# Designing a minibinder for an Hpt domain

The target is an Hpt domain from Lachnospiraceae.

Target sequence: MRKFLLKFLDDKSYADLERTLSEGDYKEAFRAAHTLKGVCQNLSLISIYQVSSQLTEELRNEDTAVPGNPNISDYMSKVTAEYHKTIEAIQELE

Starting binder sequence: MDLEKMSIEELVEAYIEAFDKDDSIEDFELIQEIKKNLLEKAKEENEFEELIEVLGKLIKDNPQISAFIYYLYANFEDDEDVVEKLEELKEEKQ

Modelled complex:
């Protein structure tokens, strides 16, 4: 059961999301957020799945995937918080 | 659509399409049914080998495959041969 969760530590979609948002590359940020959402769904990591889903939808359309959209900042802040909580929880399984 | 009659290749391609669409409760339900059918097929050794071949062919151009691999990790965590093959697929993407 728990050993498969260690594989999440190797997933790069969060780092890609963080990097592409910082670069303003919203198309690549969408792809990274969407991949992270799918990974978390498939690992049953519900809390980070839910917040990454919100961010994914905000990045999906060009009308909202723009600089200065406070929803992107808000959702990404939540994704970051849930990601770190998830990583810490999984690292305790080692 | 009768998922039980679909080939592994057809199911994987349907997964990719459904994952990309993923807009509604019906889309979410379809994704779960496709994963269930792929998992059931993967329990047979010859079918598992075919699944791995199809995933390996598609993973480089289809990030959805990377997310699906985590579903397989969760379901085959105790089968070291399966886990090793999944690691090889992830290395091909990177």
């Amino acid at each position: 059961m728990r050993k498969f969760l260690l594989k999440f530590l190797d997933d790069k979609s969060y780092a890609d999301l963080e990097r592409t948002l910082s670069e303003g590359d919203y198309k690549e940020a969408f792809r990274a957020a969407h991949t992270l959402k799918g990974v978390c769904q498939n690992l049953s990591l519900i809390s980070i799945y839910q917040v990454s889903s919100q961010l994914t939808e905000e990045l999906r359309n060009e009308d909202t995937a723009v600089p200065g959209n406070p929803n992107i900042s808000d959702y990404m802040s939540k994704v970051t918080a849930e990601y770190h909580k998830t990583i810490e929880a999984i690292q305790e399984l080692e | 659509m009768d998922l039980e009659k679909m080939s592994i290749e057809e199911l994987v391609e349907a997964y990719i399409e459904a994952f990309d669409k993923d807009d509604s409760i019906e889309d979410f339900e379809l994704i779960q049914e496709i994963k269930k059918n792929l998992l059931e097929k993967a329990k047979e050794e010859n079918e598992f080998e075919e699944l791995i071949e199809v995933l390996g062919k598609l993973i480089k151009d289809n990030p959805q495959i990377s997310a699906f691999i985590y579903y397989l990790y969760a379901n085959f965590e105790d089968d070291e041969d399966v886990v090793e093959k999944l690691e090889e697929l992830k290395e091909e993407k990177q």

All structures and binding outcomes here are computed predictions, and none has been checked by experiment.

## Tyr73Phe

Does Tyr73Phe bring about stronger predicted binding than that of the reference, the best design so far? No, binding is predicted to weaken sharply. Tyr73, in the binder's fourth helix, rests against target Lys7, whereas the mutant has no reliable bound pose. Phenylalanine keeps the ring and loses only the hydroxyl, so that polar group may matter beside the lysine, though no hydrogen bond appears to account for it.

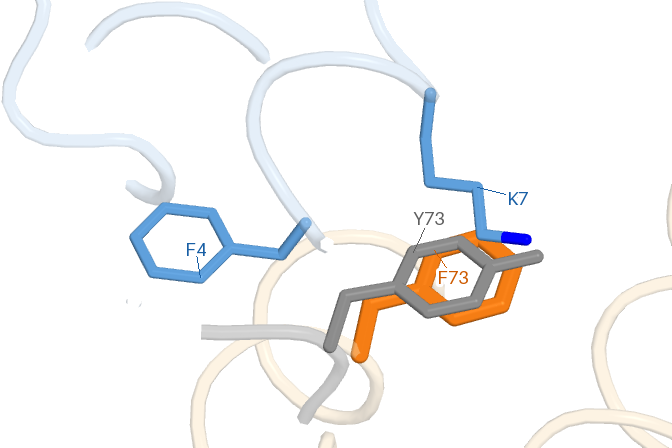
Tyr73Phe near target Phe4 and Lys7, with the old side chain in gray, the new one in orange and target residues in blue. In every panel, a dashed line is a polar contact in that particular model; the text follows the consensus of the predictions, so the two can differ.

## Lys35Thr and Tyr71Ile

How do Lys35Thr and Tyr71Ile affect the computed favourability of binding? It falls steeply. In the reference, both binder residues meet target Asn42: Lys35 hydrogen-bonds to it from helix 2, and Tyr71 lies against it from helix 4. The mutant cannot be placed with confidence. The shorter, branched replacements may fail to reach the asparagine, but their separate effects are unknown.

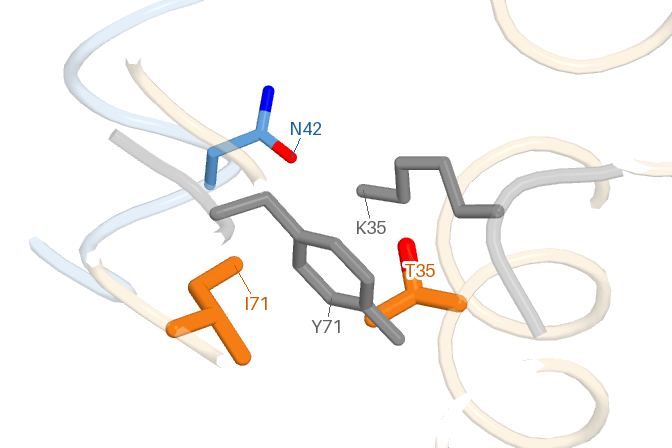
Lys35Thr and Tyr71Ile beside target Asn42.

## Lys21Pro and Ala67Pro

Are Lys21Pro and Ala67Pro likely to strengthen binding? Yes, the prediction improves, and this mutant becomes the reference. Binder loop residue Lys21 has no lasting target contact, but Pro21 sits against Phe30 and His34 and hydrogen-bonds to Arg60 through its backbone. In helix 4, Pro67 keeps the alanine's contacts with target Gly38 and Val39 and its backbone bond to Asn42, and adds Thr35. Compact, rigid rings plausibly suit these surfaces, though neither mutation can be credited alone.

Other binder residues adjust. Asp22 switches its salt bridge from target Lys37 to Arg31, the Asp23 backbone bonds to Arg60, and Glu26 gains a hydrogen bond to His34, while Tyr70 loses its bond to Asp11.

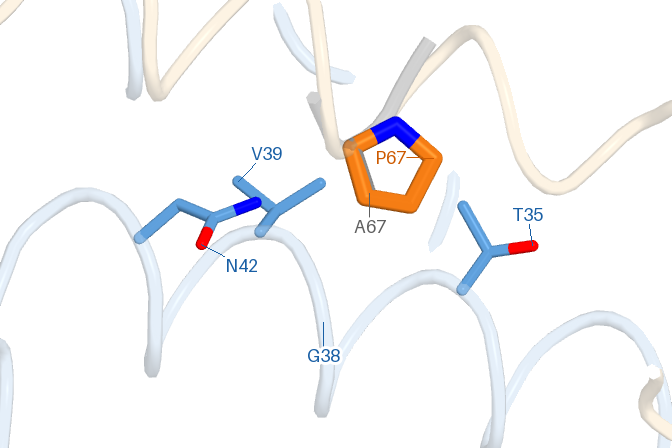
Ala67Pro with target Thr35, Gly38, Val39 and Asn42.

## Pro63Ala

Does the Pro63Ala mutant hold on to the target more tightly? Seemingly not; its predicted grip stays similar, and the reference stands. Proline and alanine alike only graze target Thr35 from the binder's helix 4, which suggests that the proline ring contributes little here.

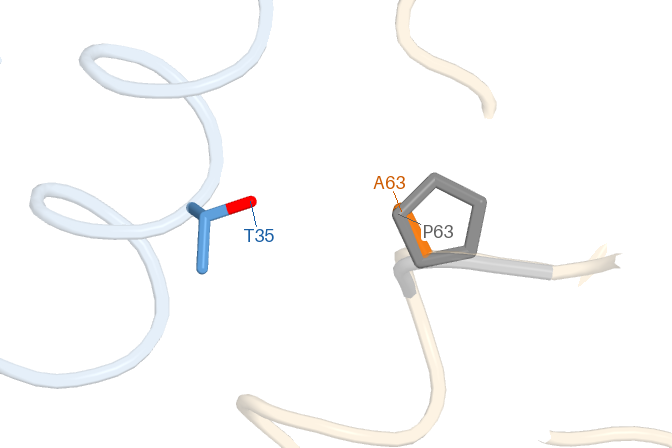
Pro63Ala beside target Thr35.

## Glu26Arg

Does Glu26Arg lead to stronger predicted binding than the reference shows? No, it is expected to be far weaker. Glu26, in a binder loop, hydrogen-bonds to target His34 and forms a salt bridge with Lys37. With arginine, no dependable pose emerges. The likely cause is loss of the carboxylate that makes these bonds, perhaps compounded by a positive charge facing the lysine.

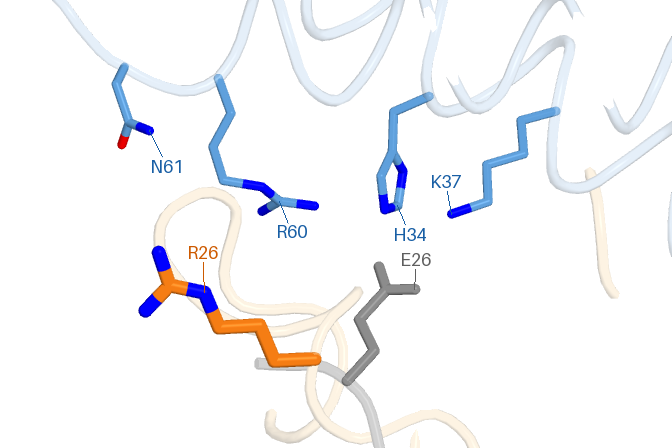
Glu26Arg with target His34, Lys37, Arg60 and Asn61.

## Tyr70Trp

What does Tyr70Trp do to the modelled favourability of binding? It goes down a long way. From binder helix 4, Tyr70 nestles against target Lys7, Asp11, Val39 and Leu43, whereas the tryptophan mutant finds no convincing placement. Aromatic character is apparently not enough, and the larger double ring may not fit the space.

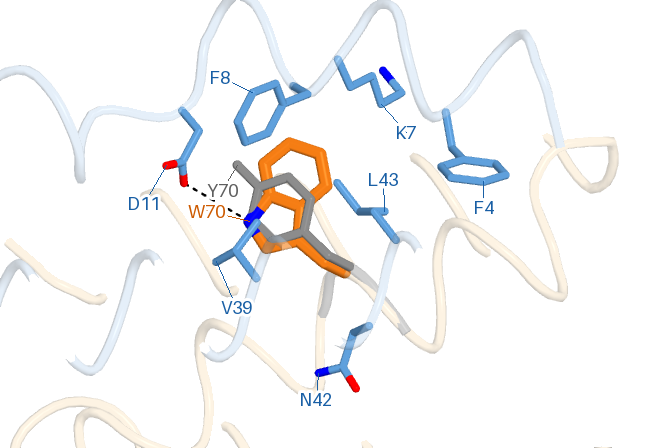
Tyr70Trp among target Phe4, Lys7, Phe8, Asp11, Val39, Asn42 and Leu43.

## Tyr70Gln

Is Tyr70Gln likely to strengthen binding? No, the prediction is that it weakens it greatly. Again the binder's tyrosine contacts give way to an uncertain pose. Glutamine can hydrogen-bond, but offers no broad ring to cover target Val39 and Leu43. Together with the tryptophan result, this suggests that the site needs both the size and the flat, hydrophobic face of tyrosine.

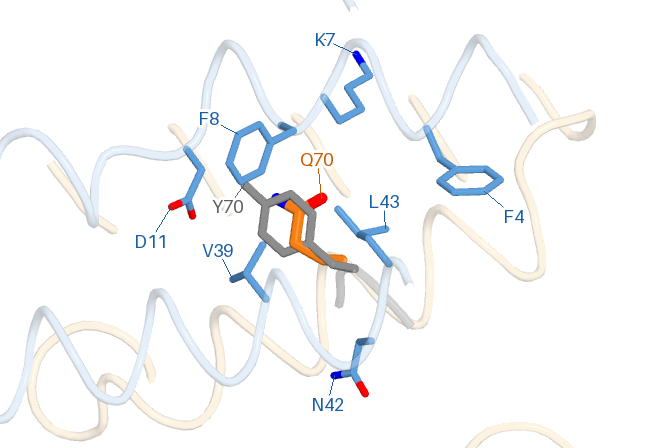
Tyr70Gln among target Phe4, Lys7, Phe8, Asp11, Val39, Asn42 and Leu43.

## Glu26Ala

Does the Glu26Ala mutant grip the target more tightly? Seemingly not; its modelled hold loosens drastically. A methyl group cannot replace the binder glutamate's bonds to target His34 and Lys37, and no trustworthy pose remains. Since alanine adds neither bulk nor positive charge, losing the carboxylate appears sufficient to explain the outcome of both this mutant and the arginine one.

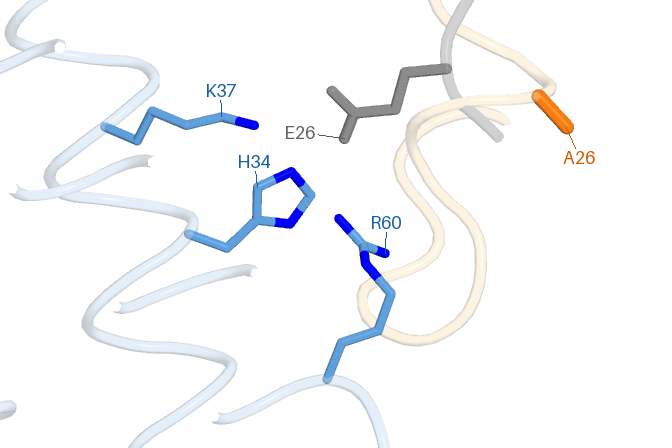
Glu26Ala with target His34, Lys37 and Arg60.

## Glu26Lys, Gln32His and Ala74Asn

Do Glu26Lys, Gln32His and Ala74Asn together bring about stronger binding? No, computed binding is much weaker, with no credible pose. Besides the Glu26 bonds, the reference has binder Gln32 brushing target Gln41 from helix 2 and Ala74 lying against target Phe4 from helix 4. The earlier mutants at position 26 suggest that losing the glutamate could suffice, so little can be concluded about the other mutations.

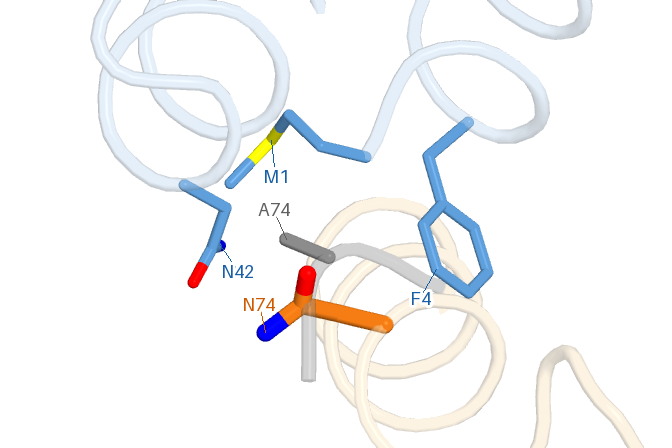
Ala74Asn with target Met1, Phe4 and Asn42.

## Phe28Trp and Glu77Leu

How is the predicted favourability of binding affected by Phe28Trp and Glu77Leu? It drops heavily. Phe28, in binder helix 2, leans on target Gln41, while loop residue Glu77 touches target Phe4 and hydrogen-bonds to its backbone. The mutant has no well-defined position on the target. Leucine's side chain cannot make that bond, and tryptophan may crowd its site; either or both could be responsible.

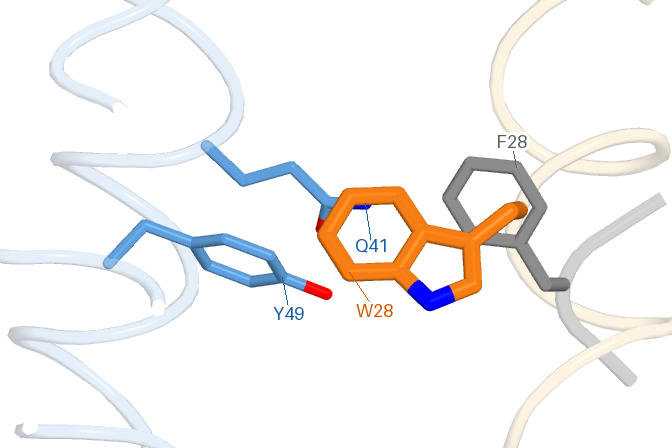
Phe28Trp near target Gln41 and Tyr49, with the mutant laid onto the reference pose.

## Pro21Lys, Asp23Ala and Pro67Tyr

Are Pro21Lys, Asp23Ala and Pro67Tyr likely to strengthen binding? No, they probably weaken it severely, as no firm pose is predicted. The binder loses the proline against target Phe30 and His34, the aspartate whose backbone bonds to Arg60, and the proline over Thr35, Gly38 and Val39. Tyrosine seems bulky for such a close approach to a glycine, but these mutations cannot be disentangled here.

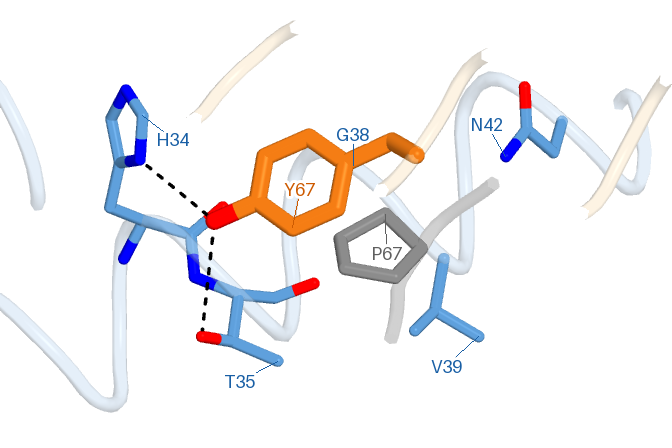
Pro67Tyr with target His34, Thr35, Gly38, Val39 and Asn42.

## Pro21Thr and Ser66Pro

Does the mutant with Pro21Thr and Ser66Pro cling more tightly to the target? Seemingly not; its predicted grip is far looser and its placement unreliable. Threonine replaces the binder ring that meets target Phe30 and His34, and may let the loop flex. Ser66 only skims target Thr35, but a proline directly before Pro67 could distort helix 4. Neither explanation is tested separately.

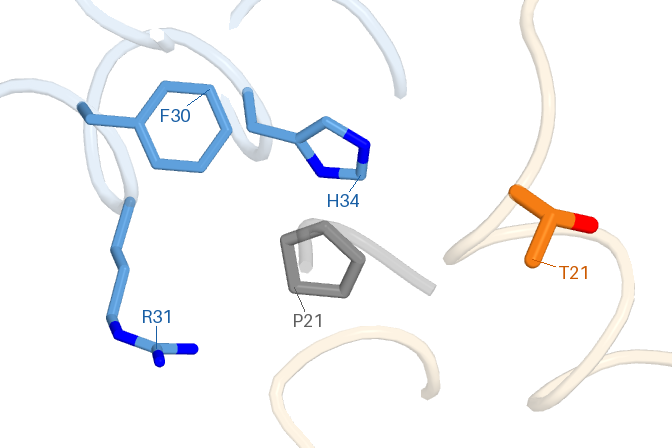
Pro21Thr near target Phe30, Arg31 and His34, with the mutant laid onto the reference pose.

## Asp23Pro

Does Asp23Pro give stronger modelled binding than the reference? No, it weakens markedly. Binder Asp23 bonds to target Arg60 through its backbone, whereas the proline mutant has no confident bound arrangement. Proline restricts backbone angles and here removes a negative charge near a basic patch, so it may upset the whole loop. Stiffening a loop evidently need not help.

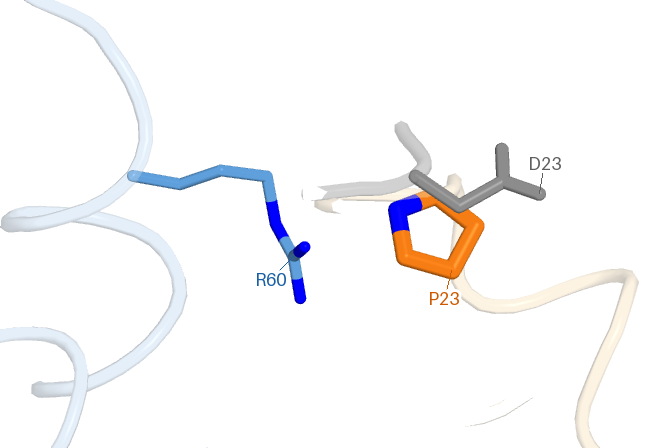
Asp23Pro beside target Arg60.

## Ala74Arg and Glu87Lys

How do Ala74Arg and Glu87Lys affect the expected favourability of binding? It goes down, and the binder adopts a different pose. In the reference, binder Ala74 touches target Phe4, and Glu87 in helix 5 forms a salt bridge with Lys7, though it also lies near Asp10. In the mutant, Arg74 pairs with target Glu82 while pressing against the like-charged Lys85, and Lys87 pairs with target Glu92. The added positive charges seem to favor another surface, where new salt bridges do not make up for the original fit.

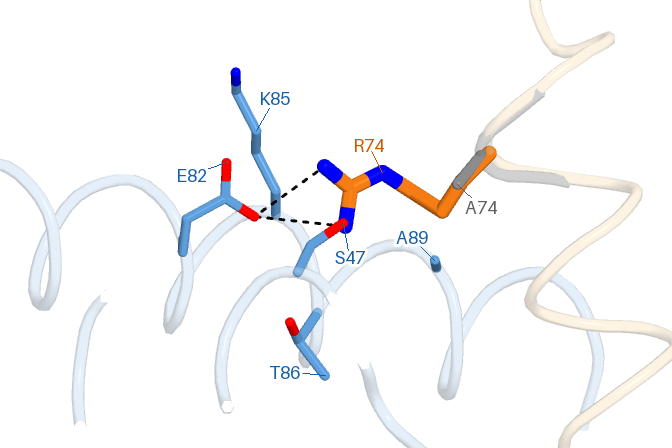
Ala74Arg near target Ser47, Glu82, Lys85, Thr86 and Ala89, with the reference binder laid onto the new pose.

## Pro67Gln

Is Pro67Gln likely to strengthen binding? No, it is predicted to weaken it substantially. Binder Gln67 keeps the contacts with target Thr35 and Gly38 and the backbone bond to Asn42, but loses Val39. Tyr70 regains its hydrogen bond to target Asp11, without rescuing the result. Alanine and proline both touch the valine, which suggests that a compact, nonpolar side chain fits best.

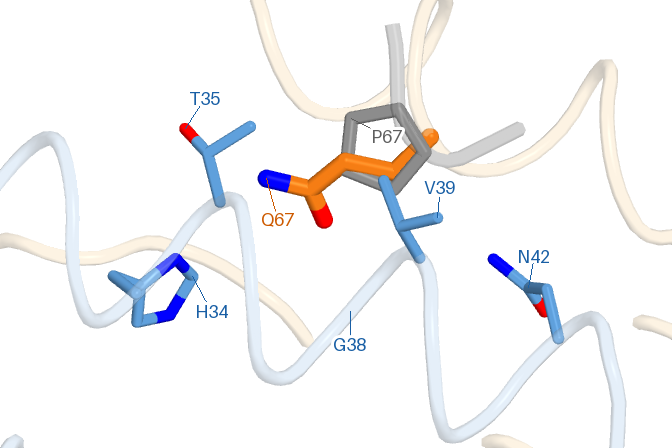
Pro67Gln with target His34, Thr35, Gly38, Val39 and Asn42.

## Pro21Lys and Asp23Ser

Does the mutant with Pro21Lys and Asp23Ser hold the target more tightly? Seemingly not; its computed grip slackens greatly. Binder Lys21 gives up the proline's contacts with target Phe30 and His34 and only glances Arg60, while Ser23 makes no persistent contact.

The binder loop's contacts shift: the Phe19 and Asp20 backbones bond to target His34 and Arg60 respectively, and Asp22 returns from Arg31 to Lys37. Glu26 loses its bonds to His34 and Lys37. These mutations may therefore act partly by unseating a valuable neighbour.

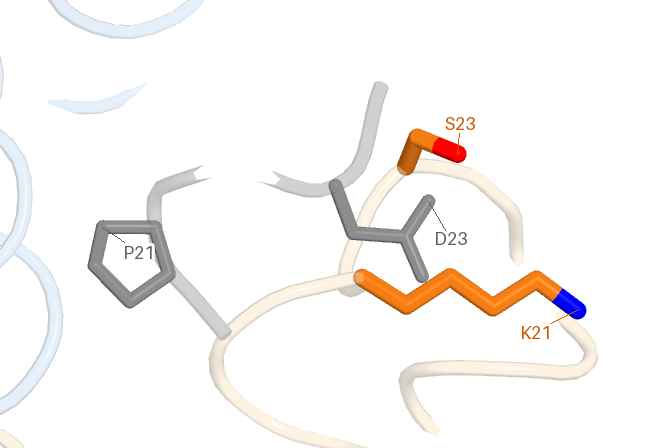
Pro21Lys and Asp23Ser, with the reference binder laid onto the new pose and no target residue close enough to be drawn.

## Pro63Glu

Does Pro63Glu bring about stronger binding than that of the reference? Yes, stronger binding is predicted, and this mutant takes over as the reference. Where the binder's proline scarcely reaches target Thr35, glutamate lies along Arg31 and forms a salt bridge with it. Because alanine changes little here, the gain probably comes from glutamate's reach and charge rather than from removing proline.

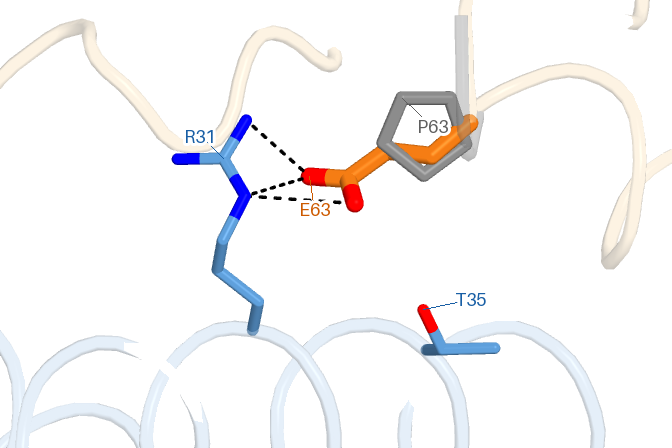
Pro63Glu with target Arg31 and Thr35.

## Ala14Leu, Asp20Ser and Glu87Asp

How do Ala14Leu, Asp20Ser and Glu87Asp affect the predicted favourability of binding? It goes up, and all three are carried forward. Position 14, in binder helix 1, has no regular target contact before or after. Ser20 lightly touches target His34 and Arg60, where Asp20 has no steady partner, and Asp87 preserves the salt bridge with target Lys7.

In the binder loop, the backbone bond to target Arg60 passes from Asp23 to Asp22, Asp22 releases Arg31, and Pro21 leaves Phe30. These contacts do not clearly explain the gain, and no mutation can be singled out.

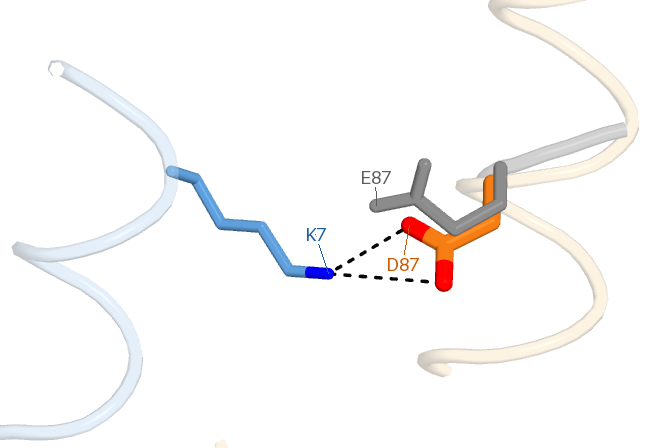
Glu87Asp beside target Lys7.

## What this target wants from a binder

The best design combines Ala14Leu, Asp20Ser, Lys21Pro, Pro63Glu, Ala67Pro and Glu87Asp. It is predicted to bind far better than the starting design, with a confidently modelled interface.

Final binder sequence: MDLEKMSIEELVELYIEAFSPDDSIEDFELIQEIKKNLLEKAKEENEFEELIEVLGKLIKDNEQISPFIYYLYANFEDDEDVVEKLDELKEEKQ

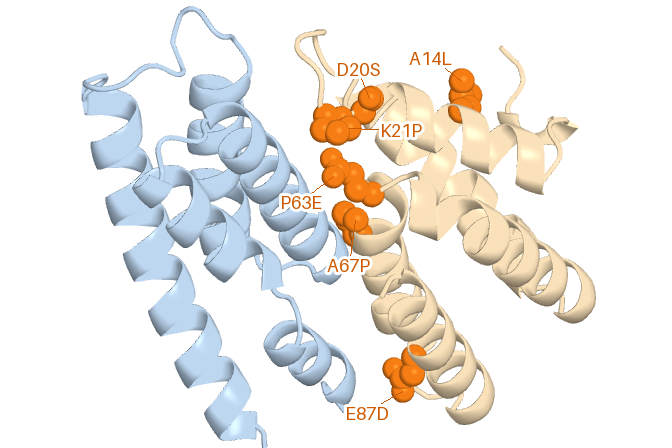
The final complex, with the target in pale blue, the binder in pale orange and side chains that differ from the start as orange spheres.

The predictions favor a close fit along binder helix 4: a compact proline at 67 over target Thr35, Gly38 and Val39, tyrosine at 70 against Lys7, Val39 and Leu43, and tyrosine at 73 beside Lys7. Binder Lys35 and Tyr71 meet target Asn42, while Ala74 and Glu77 meet Phe4, though these positions are tested only in combinations.

They also favor acidic side chains facing the target's basic ones: binder Glu26 for Lys37, Arg60 and the neighbouring His34, Glu63 for Arg31, and an acid at 87 for Lys7. In the binder loop, Phe19 and Pro21 supply rings that rest against target His34.

The changes to avoid, on these predictions, are removing the carboxylate at binder position 26, replacing Tyr70 with a bulkier or non-aromatic residue, dropping the Tyr73 hydroxyl, placing a long polar side chain at 67 or proline at 23, and making 74 and 87 both positive. New hydrogen bonds and salt bridges appear to help only when the existing fit survives.